Engineer: The target is a polyketide cyclase from Streptomycetaceae. Its site spans helices, strands and loops, mixing hydrophobic patches with charged side chains.

Target sequence: MDLSGTVWGATRPERAAPYPCDALVAGPAEAWFRAVDVAAPPGLAFRWVRQLTIAPYSYDWIDFRGQRSPRTLVPELPEPAPGQPFLVFEIAGFETGTHLTGVLPARLAERHGQMAVSYTLSPREGGCRLVVKVVTEAGGPLPRRLRRRLLAWGDLVMMRKQLLTLKKLAERDARRQPGSADAGPGGDSSPS

Starting minibinder, 64 residues: LLILDFIDFFLDMYEYYKEKDTKYGKEYYKKKNDDDDDDDFAKRIMSYYKNMAHYFLFFALLIL

Folding the sequences together gives this model.
């Protein structure tokens, strides 16, 4: 059981690998890892990751404002662009089907500490693997360390729900439209 | 003490999304308005940013 709140679902090799967000936080840093398997092609899973630019896909407060994260892919969603907000971040970079990377806006980083994130996808038999790395400024006196522990656990709770929701929606869509956008030569030969 | 710090963070995110809704939506809508097919698109984007602003405001009030 991870009492630090820093790991959910990720393997040791995944925690040792490089991620695009690594370069976006200067100085001492702490990393958080969350991961799921997704039984959908990486391209389809990436389209769902892209929808984080319009909704959180976590504990949606459905009826207090009549708002929900969209449960269908939005057609004509804009291409990811640097400076575009998603969650608490601004897009810093992306590669379709591979990663979406963001950084806490500079104004907020000055007040609250640096933070960056990479949502990464890699192909796997039967689908893909979604690994999310969050890198946050580390160190400081005891109150900052306590803040960081609460934030790590809060992120774990919210992001676990988010990733399971994205997984469910992507896998649902893969069943409805086999051979959609990212079907490789043998990409749907057997489910895992 | 820590509670106030988290409230400040969520309020900063609320203000951030309000700013993006006002500026980015208007600037993006302005550029896309020369292309008539994008009017519904701009409205959807502004709506999503507004929803995100309220999402973070809700968390600030919940902690408060």
């Amino acid at each position: 059981m991870d009492l630090s709140g820093t790991v959910w679902g990720a393997t040791r090799p995944e925690r040792a690998a490089p991620y695009p967000c690594d370069a976006l936080v200067a100085g001492p840093a702490e990393a958080w890892f969350r991961a799921v398997d997704v039984a959908a092609p990486p391209g389809l899973a990436f389209r769902w990751v892209r929808q984080l630019t319009i909704a959180p896909y976590s504990y949606d407060w459905i009826d207090f404002r009549g708002q929900r994260s969209p449960r269908t892919l939005v057609p004509e969603l804009p291409e990811p662009a640097p400076g575009q907000p998603f969650l608490v971040f601004e897009i810093a970079g992306f590669e379709t089907g591979t990663h979406l990377t963001g950084v806490l806006p500079a104004r907020l980083a000055e007040r609250h500490g640096q933070m960056a994130v990479s949502y990464t996808l890699s192909p796997r038999e039967g689908g893909c693997r979604l690994v999310v790395k969050v890198v946050t400024e580390a160190g400081g006196p005891l109150p900052r360390r306590l803040r960081r522990r609460l934030l790590a656990w809060g992120d774990l709770v919210m992001m676990r729900k988010q990733l399971l929701t994205l997984k469910k929606l992507a896998e649902r869509d893969a069943r409805r439209q086999p051979g959609s956008a990212d079907a490789g030569p043998g990409g749907d030969s057997s489910p895992s | 003490l820590l509670i106030l710090d988290f409230i400040d963070f969520f309020l900063d995110m609320y203000e951030y999304y309000k700013e993006k809704d006002t500026k980015y939506g208007k600037e993006y809508y302005k550029k896309k308005n020369d292309d008539d097919d994008d009017d519904d698109f701009a409205k959807r984007i502004m709506s999503y940013y507004k929803n995100m602003a309220h999402y973070f405001l809700f968390f600030a009030l919940l902690i408060l």

Analyst: Every structure and outcome here is computed, and none comes from a binding measurement. Binder helix 1 runs from target Leu146 and Arg147, past His112 and Leu108, to Pro85. Helix 2 reaches from target Leu77, across Pro56, to Phe64. Each step is compared with the parent sequence, the best design so far.

Engineer: What does Phe9Tyr do, in helix 1?

Analyst: It underperforms in silico. Binder Phe9 rests against target Val88, Leu104 and His112. An added hydroxyl may suit that largely nonpolar patch poorly, but the mutant cannot be placed reliably, so its contacts are unknown.

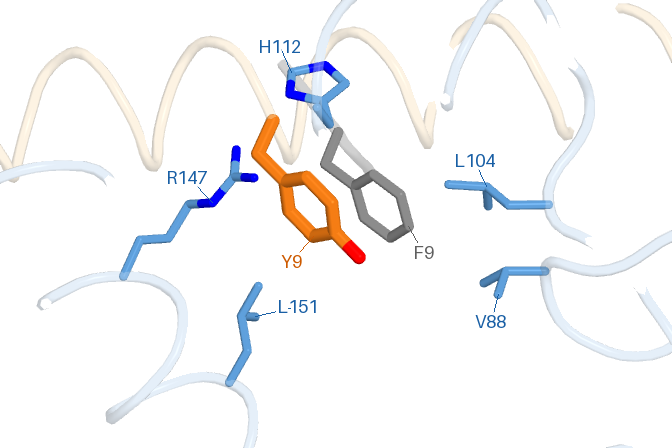
Phe9Tyr, with the old side chain gray, the new one orange, and target Val88, Leu104, His112, Arg147 and Leu151 blue. Dashes in these pictures mark polar contacts in a single prediction; the description keeps to bonds found in a majority of the models.

Engineer: And Tyr28Phe, further along that helix?

Analyst: That is a predicted loss. Binder Tyr28 has no consistent target partner, and without its hydroxyl the binder's placement becomes uncertain. The contacts do not explain why.

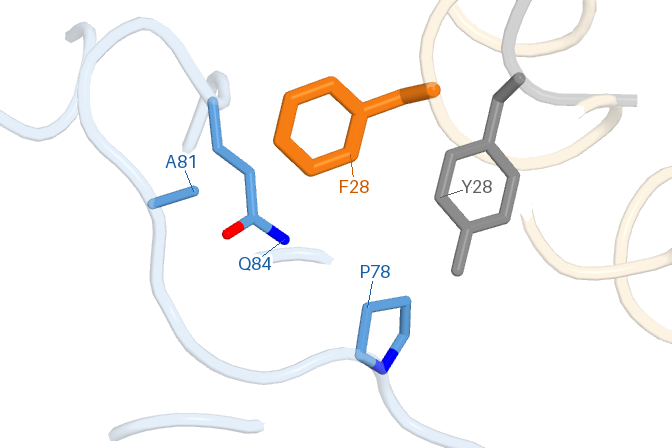
Tyr28Phe, shown with target Pro78, Ala81 and Gln84.

Engineer: What about Phe9Ala+Tyr16Ser, both in helix 1?

Analyst: The pair is far inferior by the score. Binder Tyr16 lies against target Pro85, Pro105 and Leu108 and hydrogen-bonds to Glu90. Removing two rings probably strips away much of the packing, though no dependable complex emerges and the two effects cannot be separated.

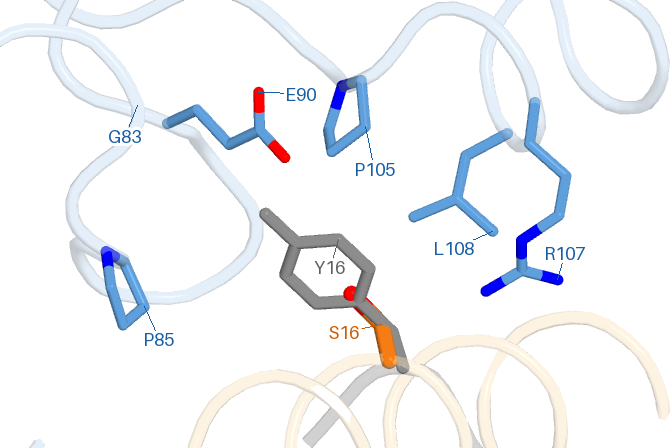
Tyr16Ser, with target Pro85, Glu90, Pro105 and Leu108.

Engineer: How does Phe41Tyr fare, in helix 2?

Analyst: It outperforms the parent sequence in silico and is carried forward. The ring still meets target Leu77 and Pro78, while the new hydroxyl hydrogen-bonds to Gln84, plausibly adding a polar anchor at no cost in packing. Elsewhere, binder Phe9 gains target Leu108, and binder Tyr55 gains target Met158.

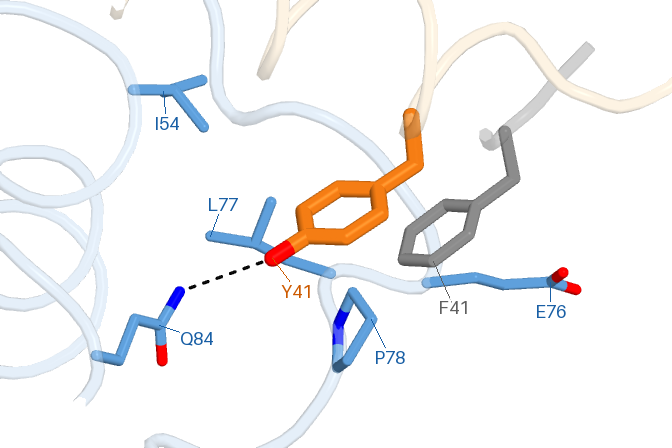
Phe41Tyr, with target Leu77, Pro78 and Gln84.

Engineer: On that background, what does Tyr16Val give?

Analyst: A large predicted loss. Valine is hydrophobic but short, and cannot replace tyrosine's hydrogen bond to target Glu90. That explanation is an inference, because the mutant has no trustworthy placement.

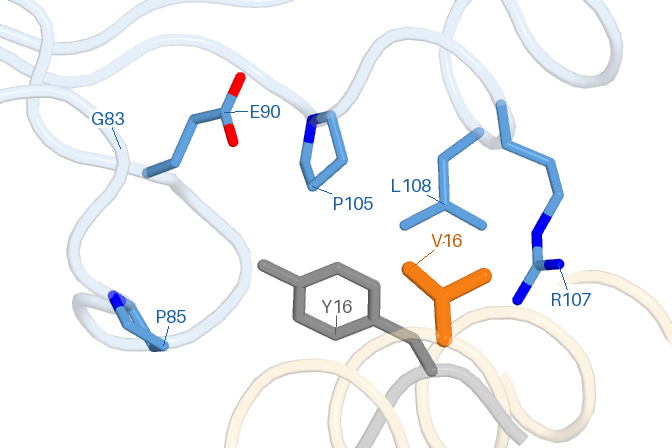
Tyr16Val, with target Pro85, Glu90, Pro105 and Leu108.

Engineer: Next is Leu1Ser+Asn51Gln, at the N-terminus and in helix 2.

Analyst: This step is superior by the score, and both mutations join the parent sequence. Binder position 1 has no lasting target contact either way. Asn51 only grazes target Gln67, whereas the longer glutamine lies against Pro56, Asp63 and Gln67. Binder Phe10 also gains target Leu151, and binder Tyr48 and Tyr55 gain target Pro56, while Phe9 gives up Leu108. Glutamine's reach could matter, but neither mutation is tested alone.

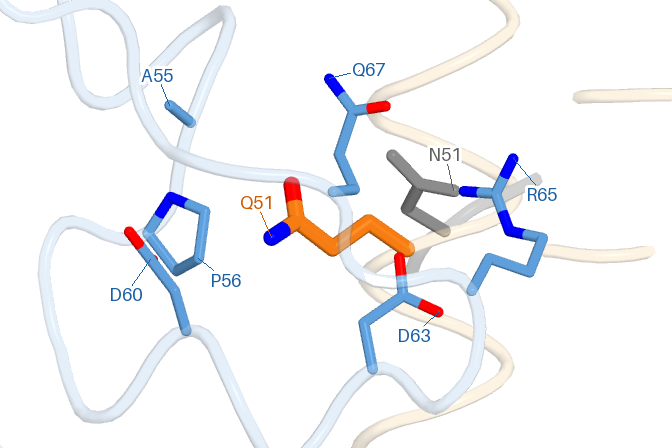
Asn51Gln, with target Pro56, Asp63 and Gln67.

Engineer: What happens with Tyr16Glu+His54Asn, one in each helix?

Analyst: It is predicted to be very harmful. Binder Glu16 keeps target Leu108 and forms a salt bridge with Arg107, but loses both prolines and puts a negative charge beside Glu90. Binder Asn54 retains histidine's hydrogen bond to target Asp63 without its packing against Phe64 and Arg65. Repulsion and lost packing may both contribute.

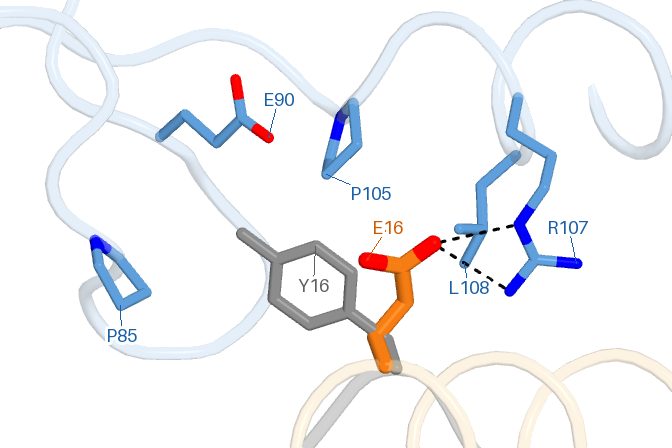
Tyr16Glu, with target Glu90, Arg107 and Leu108.

Engineer: And Phe6Leu+Ser47Asn, again one in each helix?

Analyst: A predicted gain, so both are kept. Binder Leu6 covers the same target residues as phenylalanine: Arg147, Leu150 and Leu151. Asn47 preserves serine's hydrogen bond to target Gln67, packs against that residue, and adds hydrogen bonding to Arg65, partly through backbone. Binder Tyr55 also gains a hydrogen bond to the backbone of target Asp60. The richer polar network is a plausible cause, though the credit belongs to the pair.

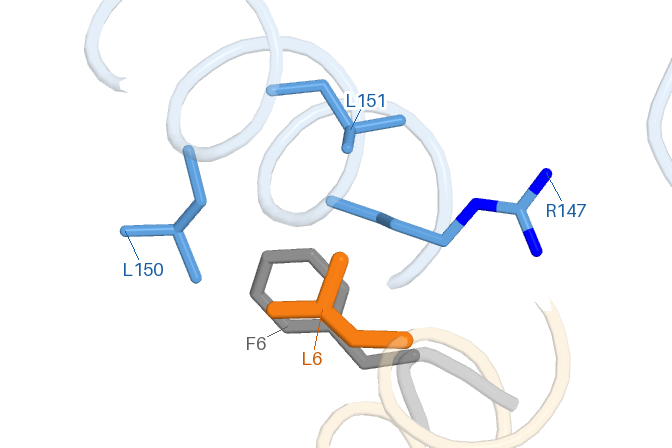
Phe6Leu, with target Arg147, Leu150 and Leu151.

Engineer: How does Tyr16Val behave in this parent sequence?

Analyst: It is inferior by the score. Valine merely brushes target Arg107 and Leu108, giving up the proline contacts and the Glu90 hydrogen bond, and binder Leu6 loses target Leu150. Hydrophobicity alone seems insufficient at position 16.

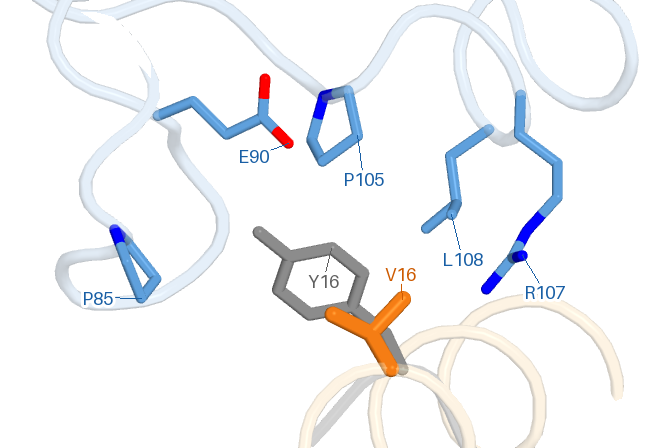
Tyr16Val, with target Pro85, Glu90, Arg107 and Leu108.

Engineer: And Phe9Tyr on the same background?

Analyst: It again underperforms in silico. Binder Phe9 touches target Leu104 and His112; tyrosine keeps His112 but trades Leu104 for Arg147 and Leu151. The hydroxyl may steer the ring out of its nonpolar seat. Binder Leu6 also loses target Leu150, and Tyr55 loses its bond to target Asp60.

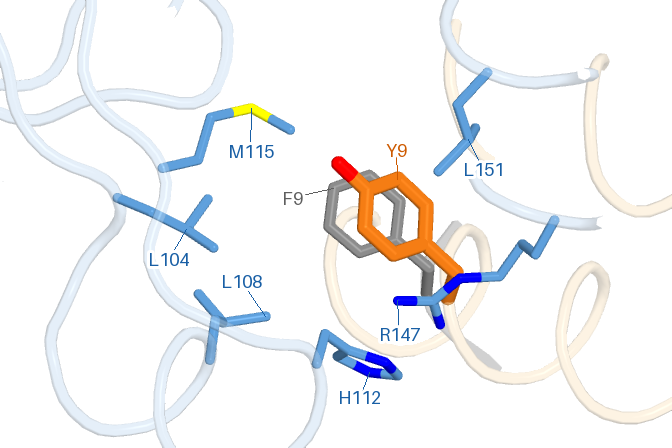
Phe9Tyr, with target Leu104, His112, Arg147 and Leu151.

Engineer: What comes of Met13Phe+Tyr48Met, in helices 1 and 2?

Analyst: The combination is predicted to be harmful. Binder Met13 sits on target Val88 and Leu108; phenylalanine leaves Val88 and adds Leu104 and His112. Meanwhile binder Phe9 loses Leu104, and Leu6 loses both its target leucines. Met48 keeps target Thr53, Ile54 and Ala55, but lacks tyrosine's contacts with Pro56 and Phe86 and its hydrogen bonds to the Leu52 and Leu87 backbones. Either crowding along helix 1 or the missing bonds could be responsible.

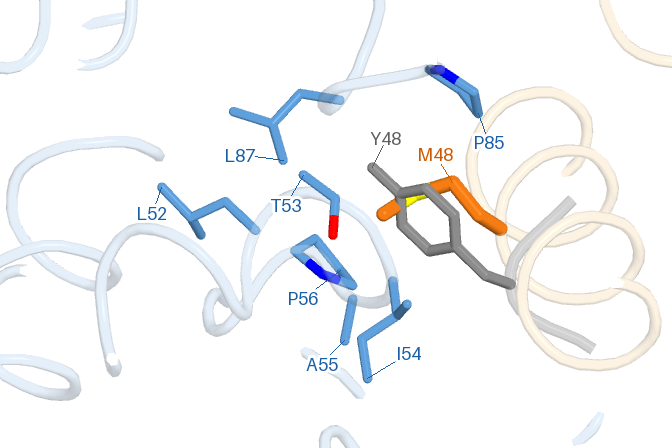
Tyr48Met, with target Leu52, Thr53, Ile54, Ala55, Pro56 and Leu87.

Engineer: What about Tyr49Leu, in helix 2?

Analyst: It underperforms by a wide margin in silico. Binder Tyr49 leans on target Pro85, whereas leucine finds no stable partner, and the binder shifts. Its Lys20 gains a salt bridge to target Glu90, but its Leu6, Phe9 and Asp12 lose target Leu150, Leu104 and Leu108, respectively. The tyrosine may help set the orientation of the whole binder.

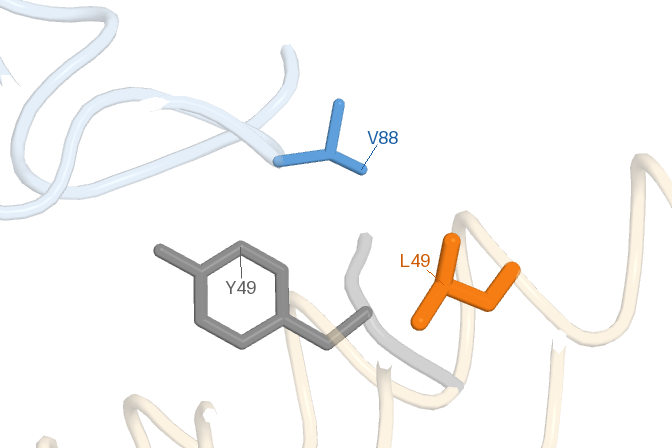
Tyr49Leu, with target Val88 and the old binder superimposed on the new pose.

Engineer: How does Met13Phe+Tyr17Met do, within helix 1?

Analyst: The predicted loss is large. Binder Tyr17 contacts target Pro85 and Leu87 and hydrogen-bonds to the Leu87 backbone; methionine reaches only Val88. Phe13 adds target Leu104 and His112 to that position's existing partners, while binder Leu6 and Phe9 again lose their leucine contacts. One residue's extra packing may come at its neighbours' expense, though the blame cannot be divided between the mutations.

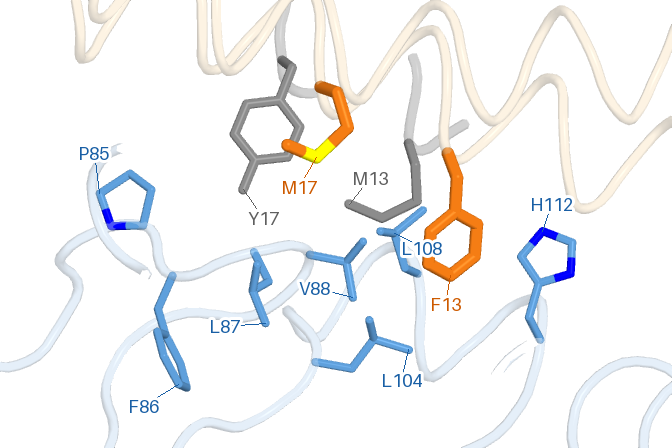
Met13Phe+Tyr17Met, with target Pro85, Leu87, Val88, Leu104 and His112.

Engineer: And Phe9Tyr+Met13Phe, a helical turn apart?

Analyst: By the score, it is far inferior. Binder Tyr9 again moves to target Arg147 and Leu151, while Phe13 takes Leu104 and leaves Val88. Binder Leu6 loses target Leu150 and Leu151. The loss exceeds that of Phe9Tyr alone, suggesting that a ring at position 13 adds a penalty in this setting.

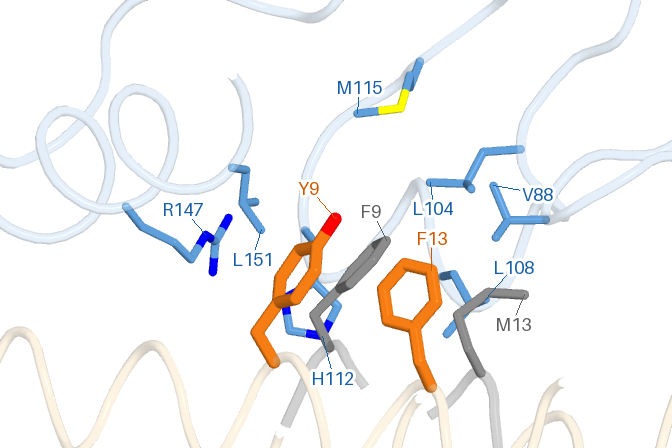
Phe9Tyr+Met13Phe, with target Val88, Leu104, Arg147 and Leu151.

Engineer: What does Phe9Tyr+Lys50Arg give, with the second mutation in helix 2?

Analyst: It is predicted to be strongly harmful. Tyr9 makes the same exchange of partners. Binder Lys50 packs against target Arg65, whereas arginine brings its positive charge close to that residue's own, probably causing repulsion. Binder Asn47 also loses its backbone hydrogen bond with Arg65, and Tyr16 loses target Pro85.

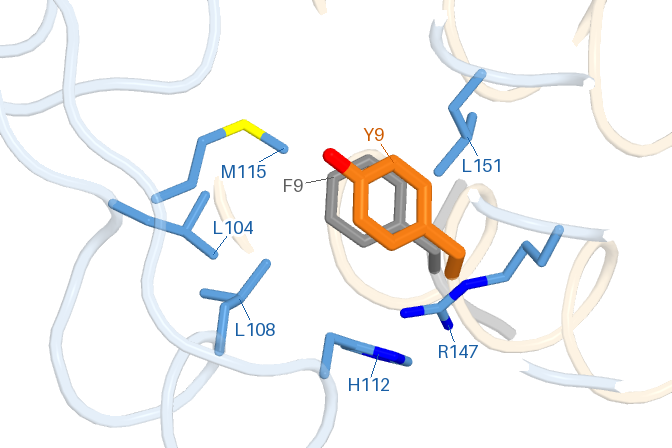
Phe9Tyr, with target Leu104, His112, Arg147 and Leu151.

Engineer: What about Asp5Gly+His54Gln, in helices 1 and 2?

Analyst: The pair is predicted to be harmless but no improvement, so the parent sequence stays. Binder position 5 only skims target His112 and Arg147 with either residue. Gln54 keeps target Phe64 but drops histidine's packing and hydrogen bonds with Asp63 and Arg65. Binder Phe9 gains target Val88 and Leu108, which may compensate.

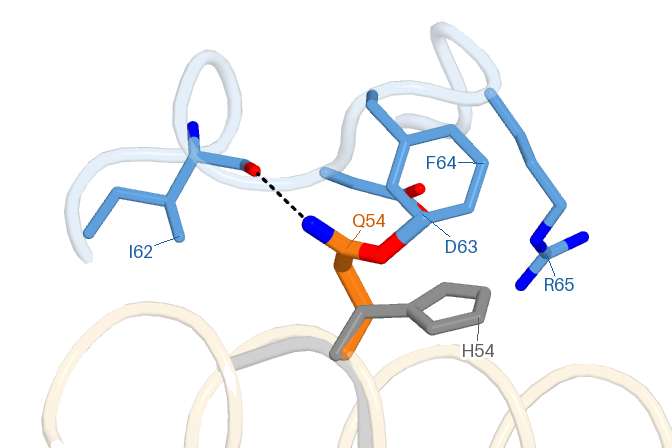
His54Gln, with target Ile62, Asp63, Phe64 and Arg65.

Engineer: Which design is best overall?

Analyst: The one carrying Leu1Ser+Phe6Leu+Phe41Tyr+Ser47Asn+Asn51Gln. It is far superior to the start by the score, and its interface is predicted with confidence.

Final sequence: SLILDLIDFFLDMYEYYKEKDTKYGKEYYKKKNDDDDDDDYAKRIMNYYKQMAHYFLFFALLIL

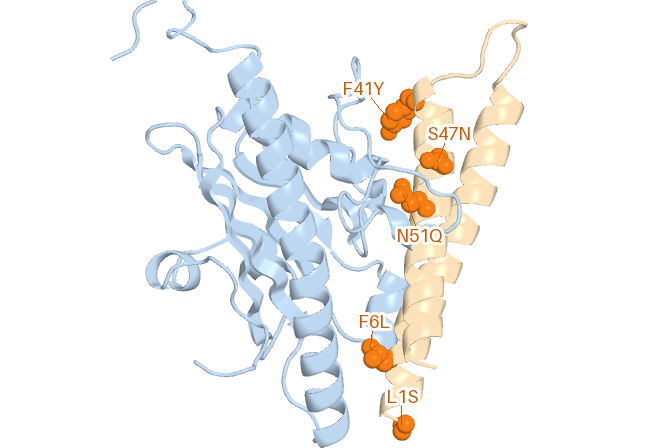
The final complex, with the target pale blue, the binder pale orange, and side chains that differ from the start as orange spheres.

Engineer: So what does this target want from a binder?

Analyst: On binder helix 1, the predictions favor phenylalanine at 9, against target Leu104 and His112, and tyrosine at 16, spanning Pro85, Pro105 and Leu108 while bonding to Glu90. Leucine serves at 6, flexible methionine at 13 and hydrogen-bonding tyrosine at 17, although that evidence comes from paired mutations.

On helix 2, they favor tyrosine at 41, reaching target Gln84, and at 49, against Pro85. Paired steps also support tyrosine at 48 for bonds to the target backbone, and amides at 47 and 51 facing the target loop around Asp63, Arg65 and Gln67.

They disfavor a hydroxyl at binder position 9, short or acidic side chains at 16, leucine at 49, phenylalanine at 28, and probably a ring at 13 or arginine at 50. Overall, they favor adding polar groups where a partner is within reach and the existing hydrophobic packing is preserved.